Q: What is the target?

A: It is uS9, a protein of the eukaryotic small ribosomal subunit. The site is mainly a sheet surface where hydrophobic side chains lie among arginines and lysines.

Q: Here is the target sequence: IIMPAKGPLQSVQVFGRKKTATAVAHCKRGNGLIKVNGRPLEMIEPATLQYKLLEPLLLLGKERFAGVDIRVRVKGGGHVAQIYAIRQAISKALVAYYQKYVDEASKKEIKDILIQYDRTLLVADPRRCESKKFGGPGARARYQKSYR

And here is the starting minibinder, 94 residues long: GPLSPAERRELRAAIRELERIVEAMEREVERILARGNSPAAQDRMFTALVAALRRMERIEDRMLRRGLADEEFFARLEANEQRAAQAYFAADDQ

How do they meet?

A: The binder's second and third helices cover target Phe15 and Val24, while its acidic residues pair with basic ones nearby. All structures and binding outcomes here are computed, not measured. Each candidate is compared with the parent sequence, meaning the best design so far.

Q: Would D93Y help or hurt the interaction with the target?

A: Neither, by prediction, so the parent stays. In helix 3, Asp93 forms a salt bridge with target Arg71. Tyrosine instead hydrogen-bonds to Arg71 and rests against target His26, hydrogen-bonding there too. Lost salt bridges, including binder Asp61's to target Arg128, may offset those gains.

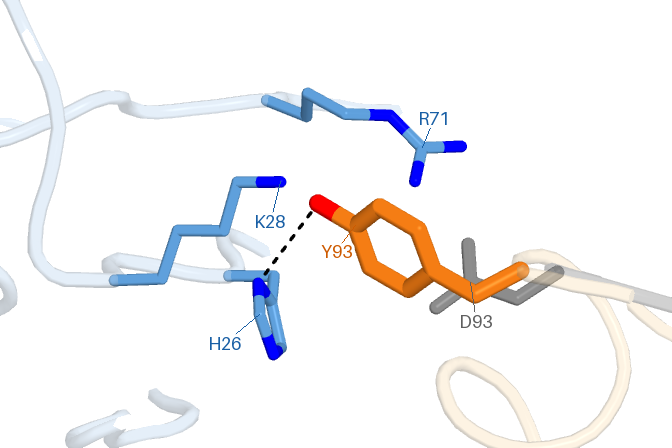
D93Y beside target His26, Lys28 and Arg71, with the old side chain gray, the new one orange and target residues blue. In every panel, a dashed line is a polar contact in that particular model; the text follows the consensus of the predictions, so the two can differ.

Q: Would one expect the F46D candidate to bind less well than the parent sequence?

A: Yes, far weaker binding is expected. Phe46, in helix 2, lies against target Val24, Arg73, Val74 and Lys75. With aspartate, no reliable binding arrangement emerges. The spot probably needs nonpolar contact despite its basic neighbors.

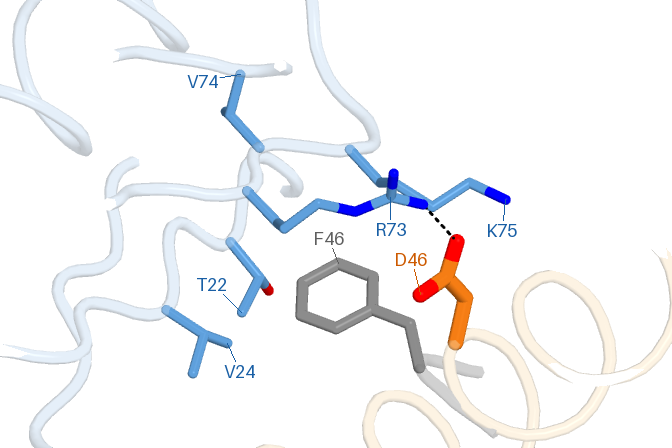
F46D with target Thr22, Val24, Arg73, Val74 and Lys75.

Q: Is the binder worse after F46L?

A: No, it is predicted to bind far better, and this becomes the parent. Leu46 keeps only target Arg73 and Lys75 as partners. The binder shifts, and target Arg73 gains contacts with binder Tyr88 and Asp92 while losing its salt bridge to binder Asp43. A smaller hydrophobic residue may let the helices settle better.

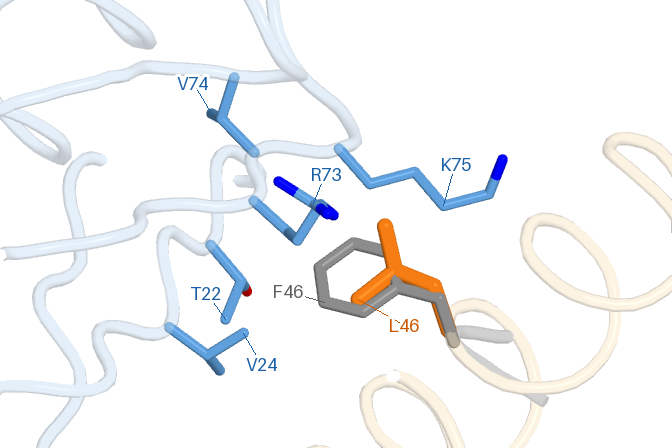
F46L with target Thr22, Val24, Arg73, Val74 and Lys75.

Q: Good or bad for binding: E7D with T47W?

A: Bad, in the prediction. Shortening Glu7 in helix 1 loses a salt bridge to target Arg140, while Trp47 in helix 2 leans on target Lys75, as threonine does. Either the lost pairing or the added bulk could be responsible.

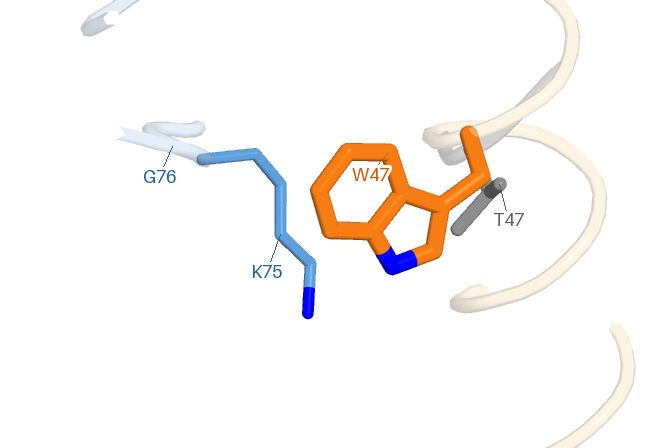
T47W beside target Lys75 and Gly76.

Q: Is F89W predicted to improve on the parent sequence?

A: Yes, and it is carried forward. In helix 3, Trp89 retains phenylalanine's contacts with target Gln13, Val24, Ala25, His26 and Arg71, and also reaches Arg73. As the binder shifts, its Gln82 hydrogen-bonds to the backbone of target Gln13. Broader coverage of the sheet may help in this setting.

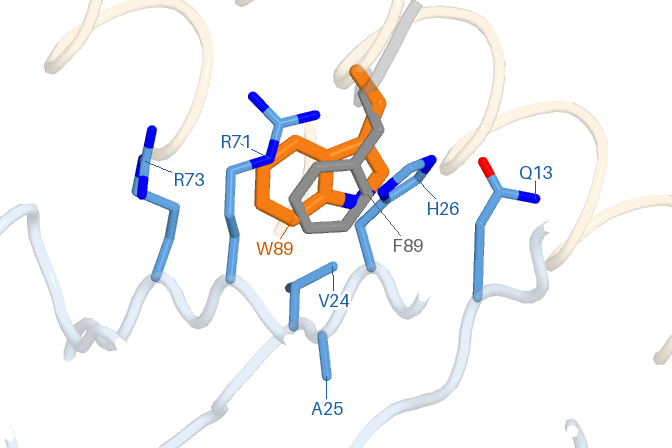
F89W among target Gln13, Val24, Ala25, His26, Arg71 and Arg73.

Q: Is the E78D candidate a weaker or stronger partner?

A: Apparently neither, as modelled. The binder moves, but neither acid at this helix 3 position keeps a lasting contact with the target.

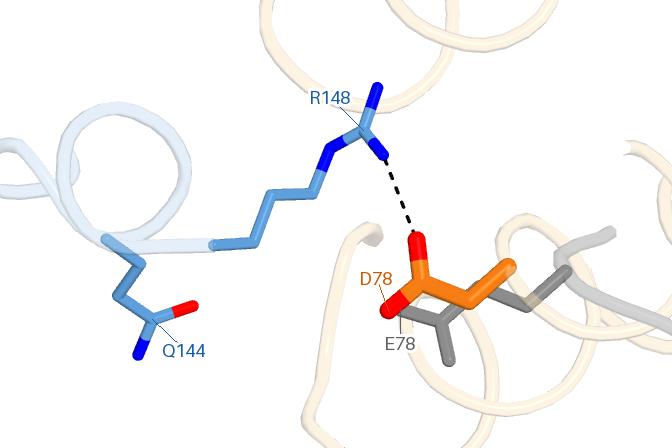
E78D with target Gln144 and Arg148.

Q: Would A69L with E78H help or hurt?

A: Neither, according to the prediction. Leu69, in a binder loop, only grazes target Tyr143, where alanine has no stable contact. Position 78 stays unengaged as histidine.

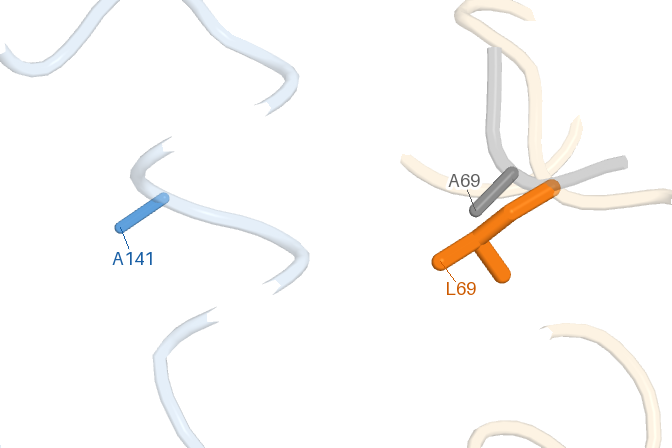
A69L with target Ala141.

Q: Is the L53V candidate predicted to bind less well than the parent?

A: No, comparable binding is predicted. In helix 2, valine preserves leucine's contact with target Phe15 and adds Arg17. Elsewhere, binder Asp61 pairs with target Arg127, but binder Glu60 approaches the similarly charged target Asp125, so the effects may cancel.

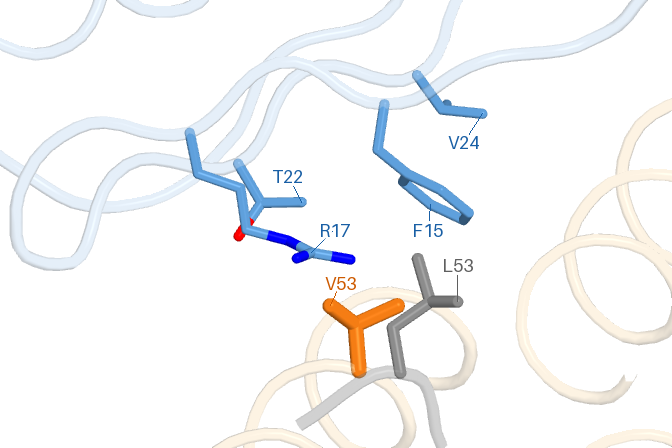
L53V with target Phe15, Arg17, Thr22 and Val24.

Q: Does E71D make a worse binder than the parent?

A: No, predicted binding is about the same. The binder repositions, yet neither Glu71 nor Asp71, in helix 3, holds on to the target.

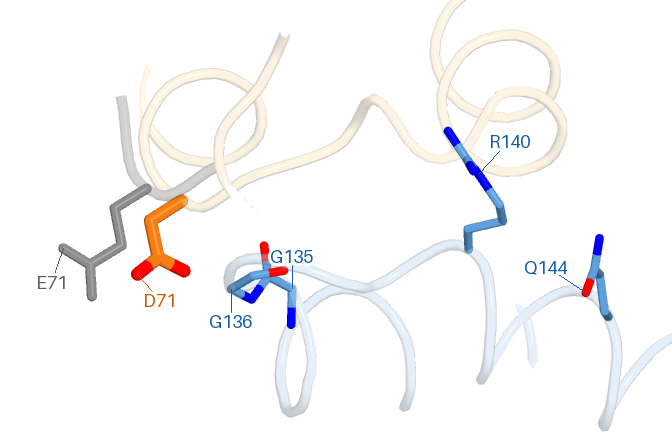
E71D with target Gly135, Gly136, Arg140 and Gln144.

Q: Good or bad for binding: L77S with E81I?

A: Bad, by a large computed margin. Both lie in helix 3. Serine loses Leu77's contact with target Arg148. Isoleucine still meets target Phe15 but gives up Glu81's salt bridges to target Arg17 and Arg148. Losing both links to Arg148 is a plausible cause, though neither change can be blamed alone.

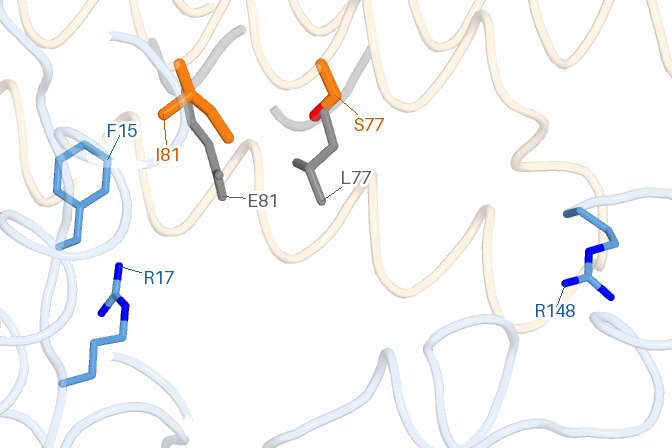
E81I and L77S with target Phe15, Arg17 and Arg148.

Q: Is A85L with D92M predicted to be an improvement?

A: Yes, and both helix 3 changes join the parent sequence. Ala85 touches target Gln13 and Phe15, and leucine extends this to Val14 and Val24. Met92 only brushes target Arg73, giving up aspartate's salt bridges to Arg71 and Arg73. The binder shifts, and its Glu57 replaces its Glu81 in pairing with target Arg17. Fuller hydrophobic contact at position 85 may explain the gain, but the two contributions cannot be separated.

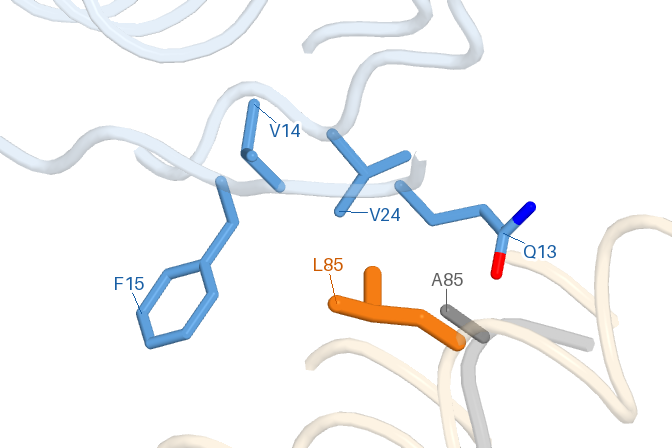
A85L with target Gln13, Val14, Phe15 and Val24.

Q: Is the candidate with A69W and Y88D a weaker or stronger partner?

A: Weaker, the prediction suggests. Trp69 gives the loop a contact with target Arg142. In helix 3, Asp88 replaces tyrosine's hydrogen bond to target Arg73 with a salt bridge. However, binder Trp89 leaves target Val24, and binder Asp93 loses its pairing with target Arg71. Those losses may outweigh the gains, with either change at fault.

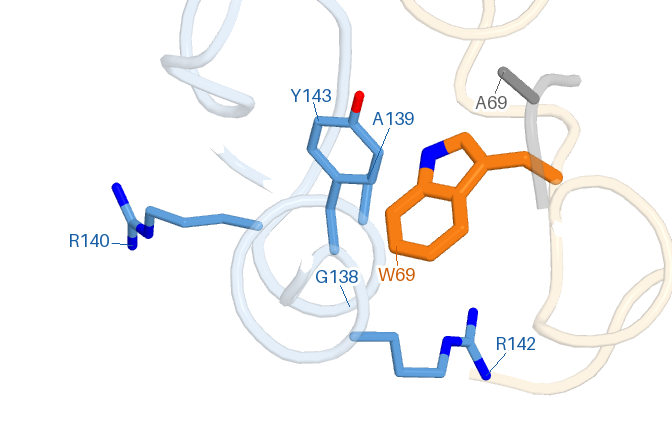
A69W with target Arg140, Arg142 and Tyr143.

Q: Would D61N help or hurt?

A: Neither, really, as computed. Asp61, in helix 2, forms a salt bridge with target Arg128, whereas asparagine only skims Arg128 and Lys145. Binder Glu57 and Glu60 also pair with that arginine, perhaps making this charge dispensable.

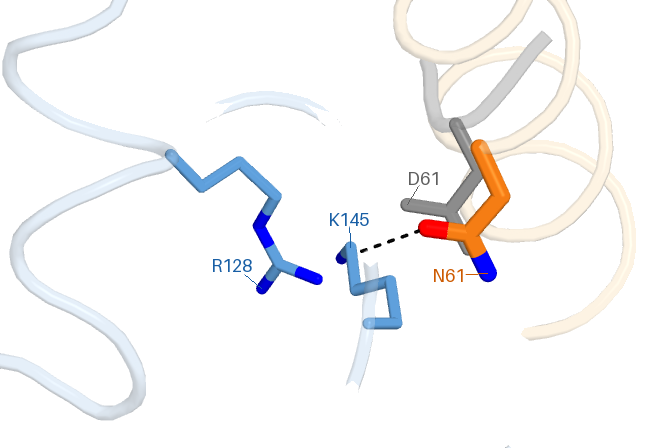
D61N with target Arg128 and Lys145.

Q: Would one expect E71R with F74Y to bind less well than the parent?

A: No, similar binding is expected. In helix 3, position 71 still has no steady partner, and the ring at 74 trades target Tyr143 for Lys132, seemingly an even exchange.

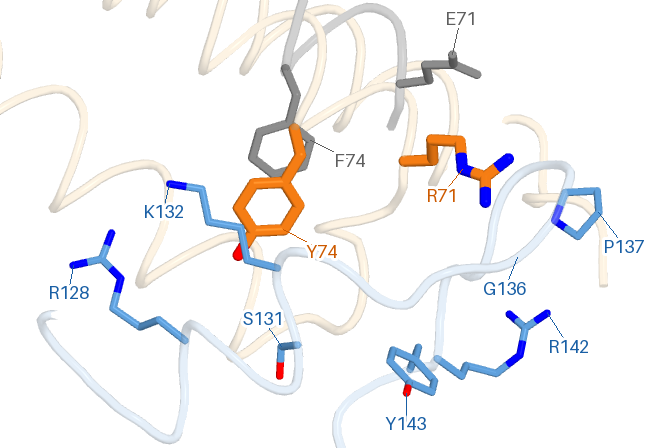
F74Y and E71R with target Arg128, Lys132, Arg142 and Tyr143.

Q: Is the binder worse after T47D with W89F?

A: No, it is predicted to bind about the same. Asp47 makes a salt bridge to target Lys75 in place of threonine's hydrogen bond and close contact. Phe89 loses tryptophan's reach to target Arg71 and Arg73. Given tryptophan's earlier advantage, new charge pairs may be compensating, including binder Asp43 with target Arg73.

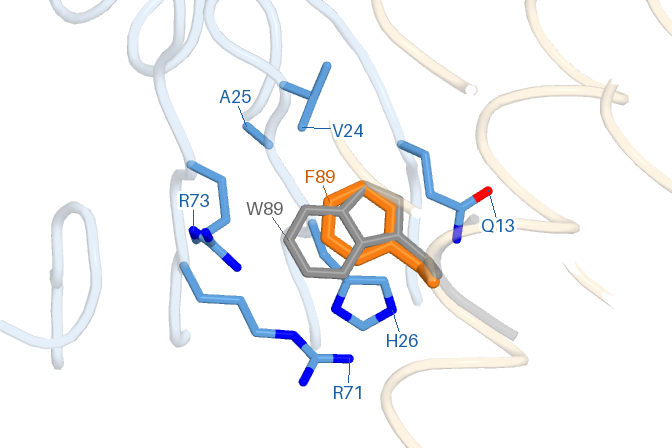
W89F among target Gln13, Val24, Ala25, His26, Arg71 and Arg73.

Q: Good or bad for binding: E71M?

A: Neither, in the model. Methionine settles against target Gly136, where glutamate has no lasting contact, but this seems to add little.

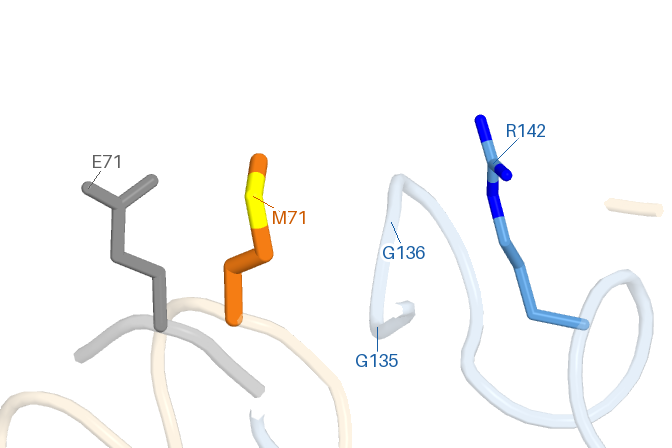
E71M with target Gly135, Gly136 and Arg142.

Q: Is L64M predicted to improve on the parent sequence?

A: No, they are roughly equal. Leu64, in helix 2, rests on target Tyr143, while methionine makes only a glancing contact with target Lys145. The leucine contact therefore appears nonessential.

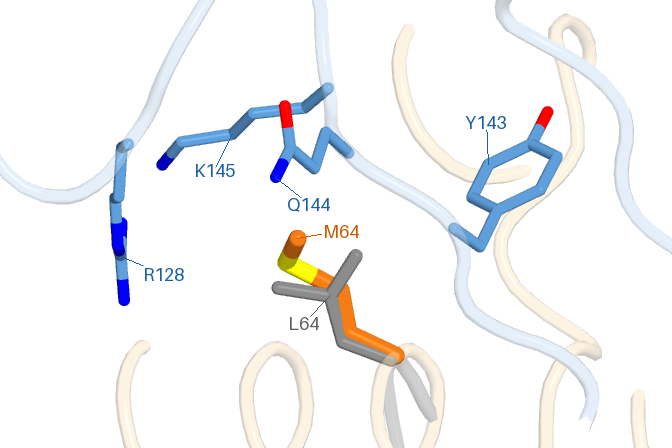
L64M with target Arg128, Tyr143, Gln144 and Lys145.

Q: Which candidate ranks best overall?

A: The one carrying F46L, A85L, F89W and D92M. It has a confidently modelled interface and is predicted to bind far better than the start.

Its sequence is: GPLSPAERRELRAAIRELERIVEAMEREVERILARGNSPAAQDRMLTALVAALRRMERIEDRMLRRGLADEEFFARLEANEQRALQAYWAAMDQ

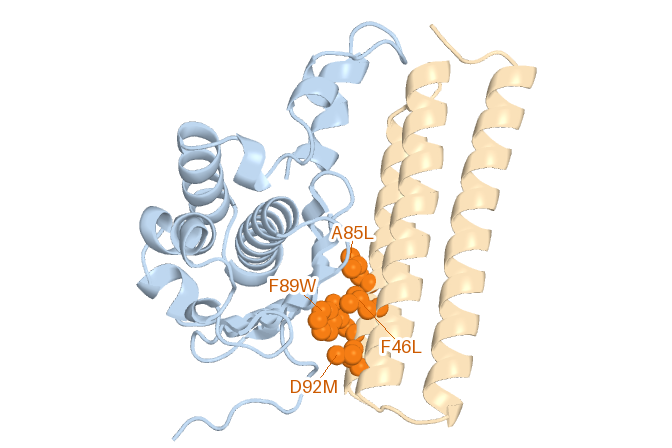
The final complex, with the target pale blue, the binder pale orange and side chains that differ from the start as orange spheres.

Q: What does this target want from a binder?

A: The predictions favor a hydrophobic face on helices 2 and 3, sized to fit the sheet. At binder position 46, against target Arg73 and Lys75, leucine does far better than phenylalanine. Tryptophan beats phenylalanine at 89 when changed alone, and Leu85, over target Phe15 and Val24, is favored together with Met92. Position 53 accepts leucine or valine.

Around that face, the favored design pairs its Asp43, Glu57, Glu60 and Asp93 with basic target residues, and its Tyr88 hydrogen-bonds to target Arg73. Some salt bridges appear replaceable, as at binder positions 61 and 93, and the changes tried at 64, 71, 74 and 78 make little difference. The predictions argue against aspartate at 46 and against the pairs L77S with E81I, E7D with T47W, and A69W with Y88D.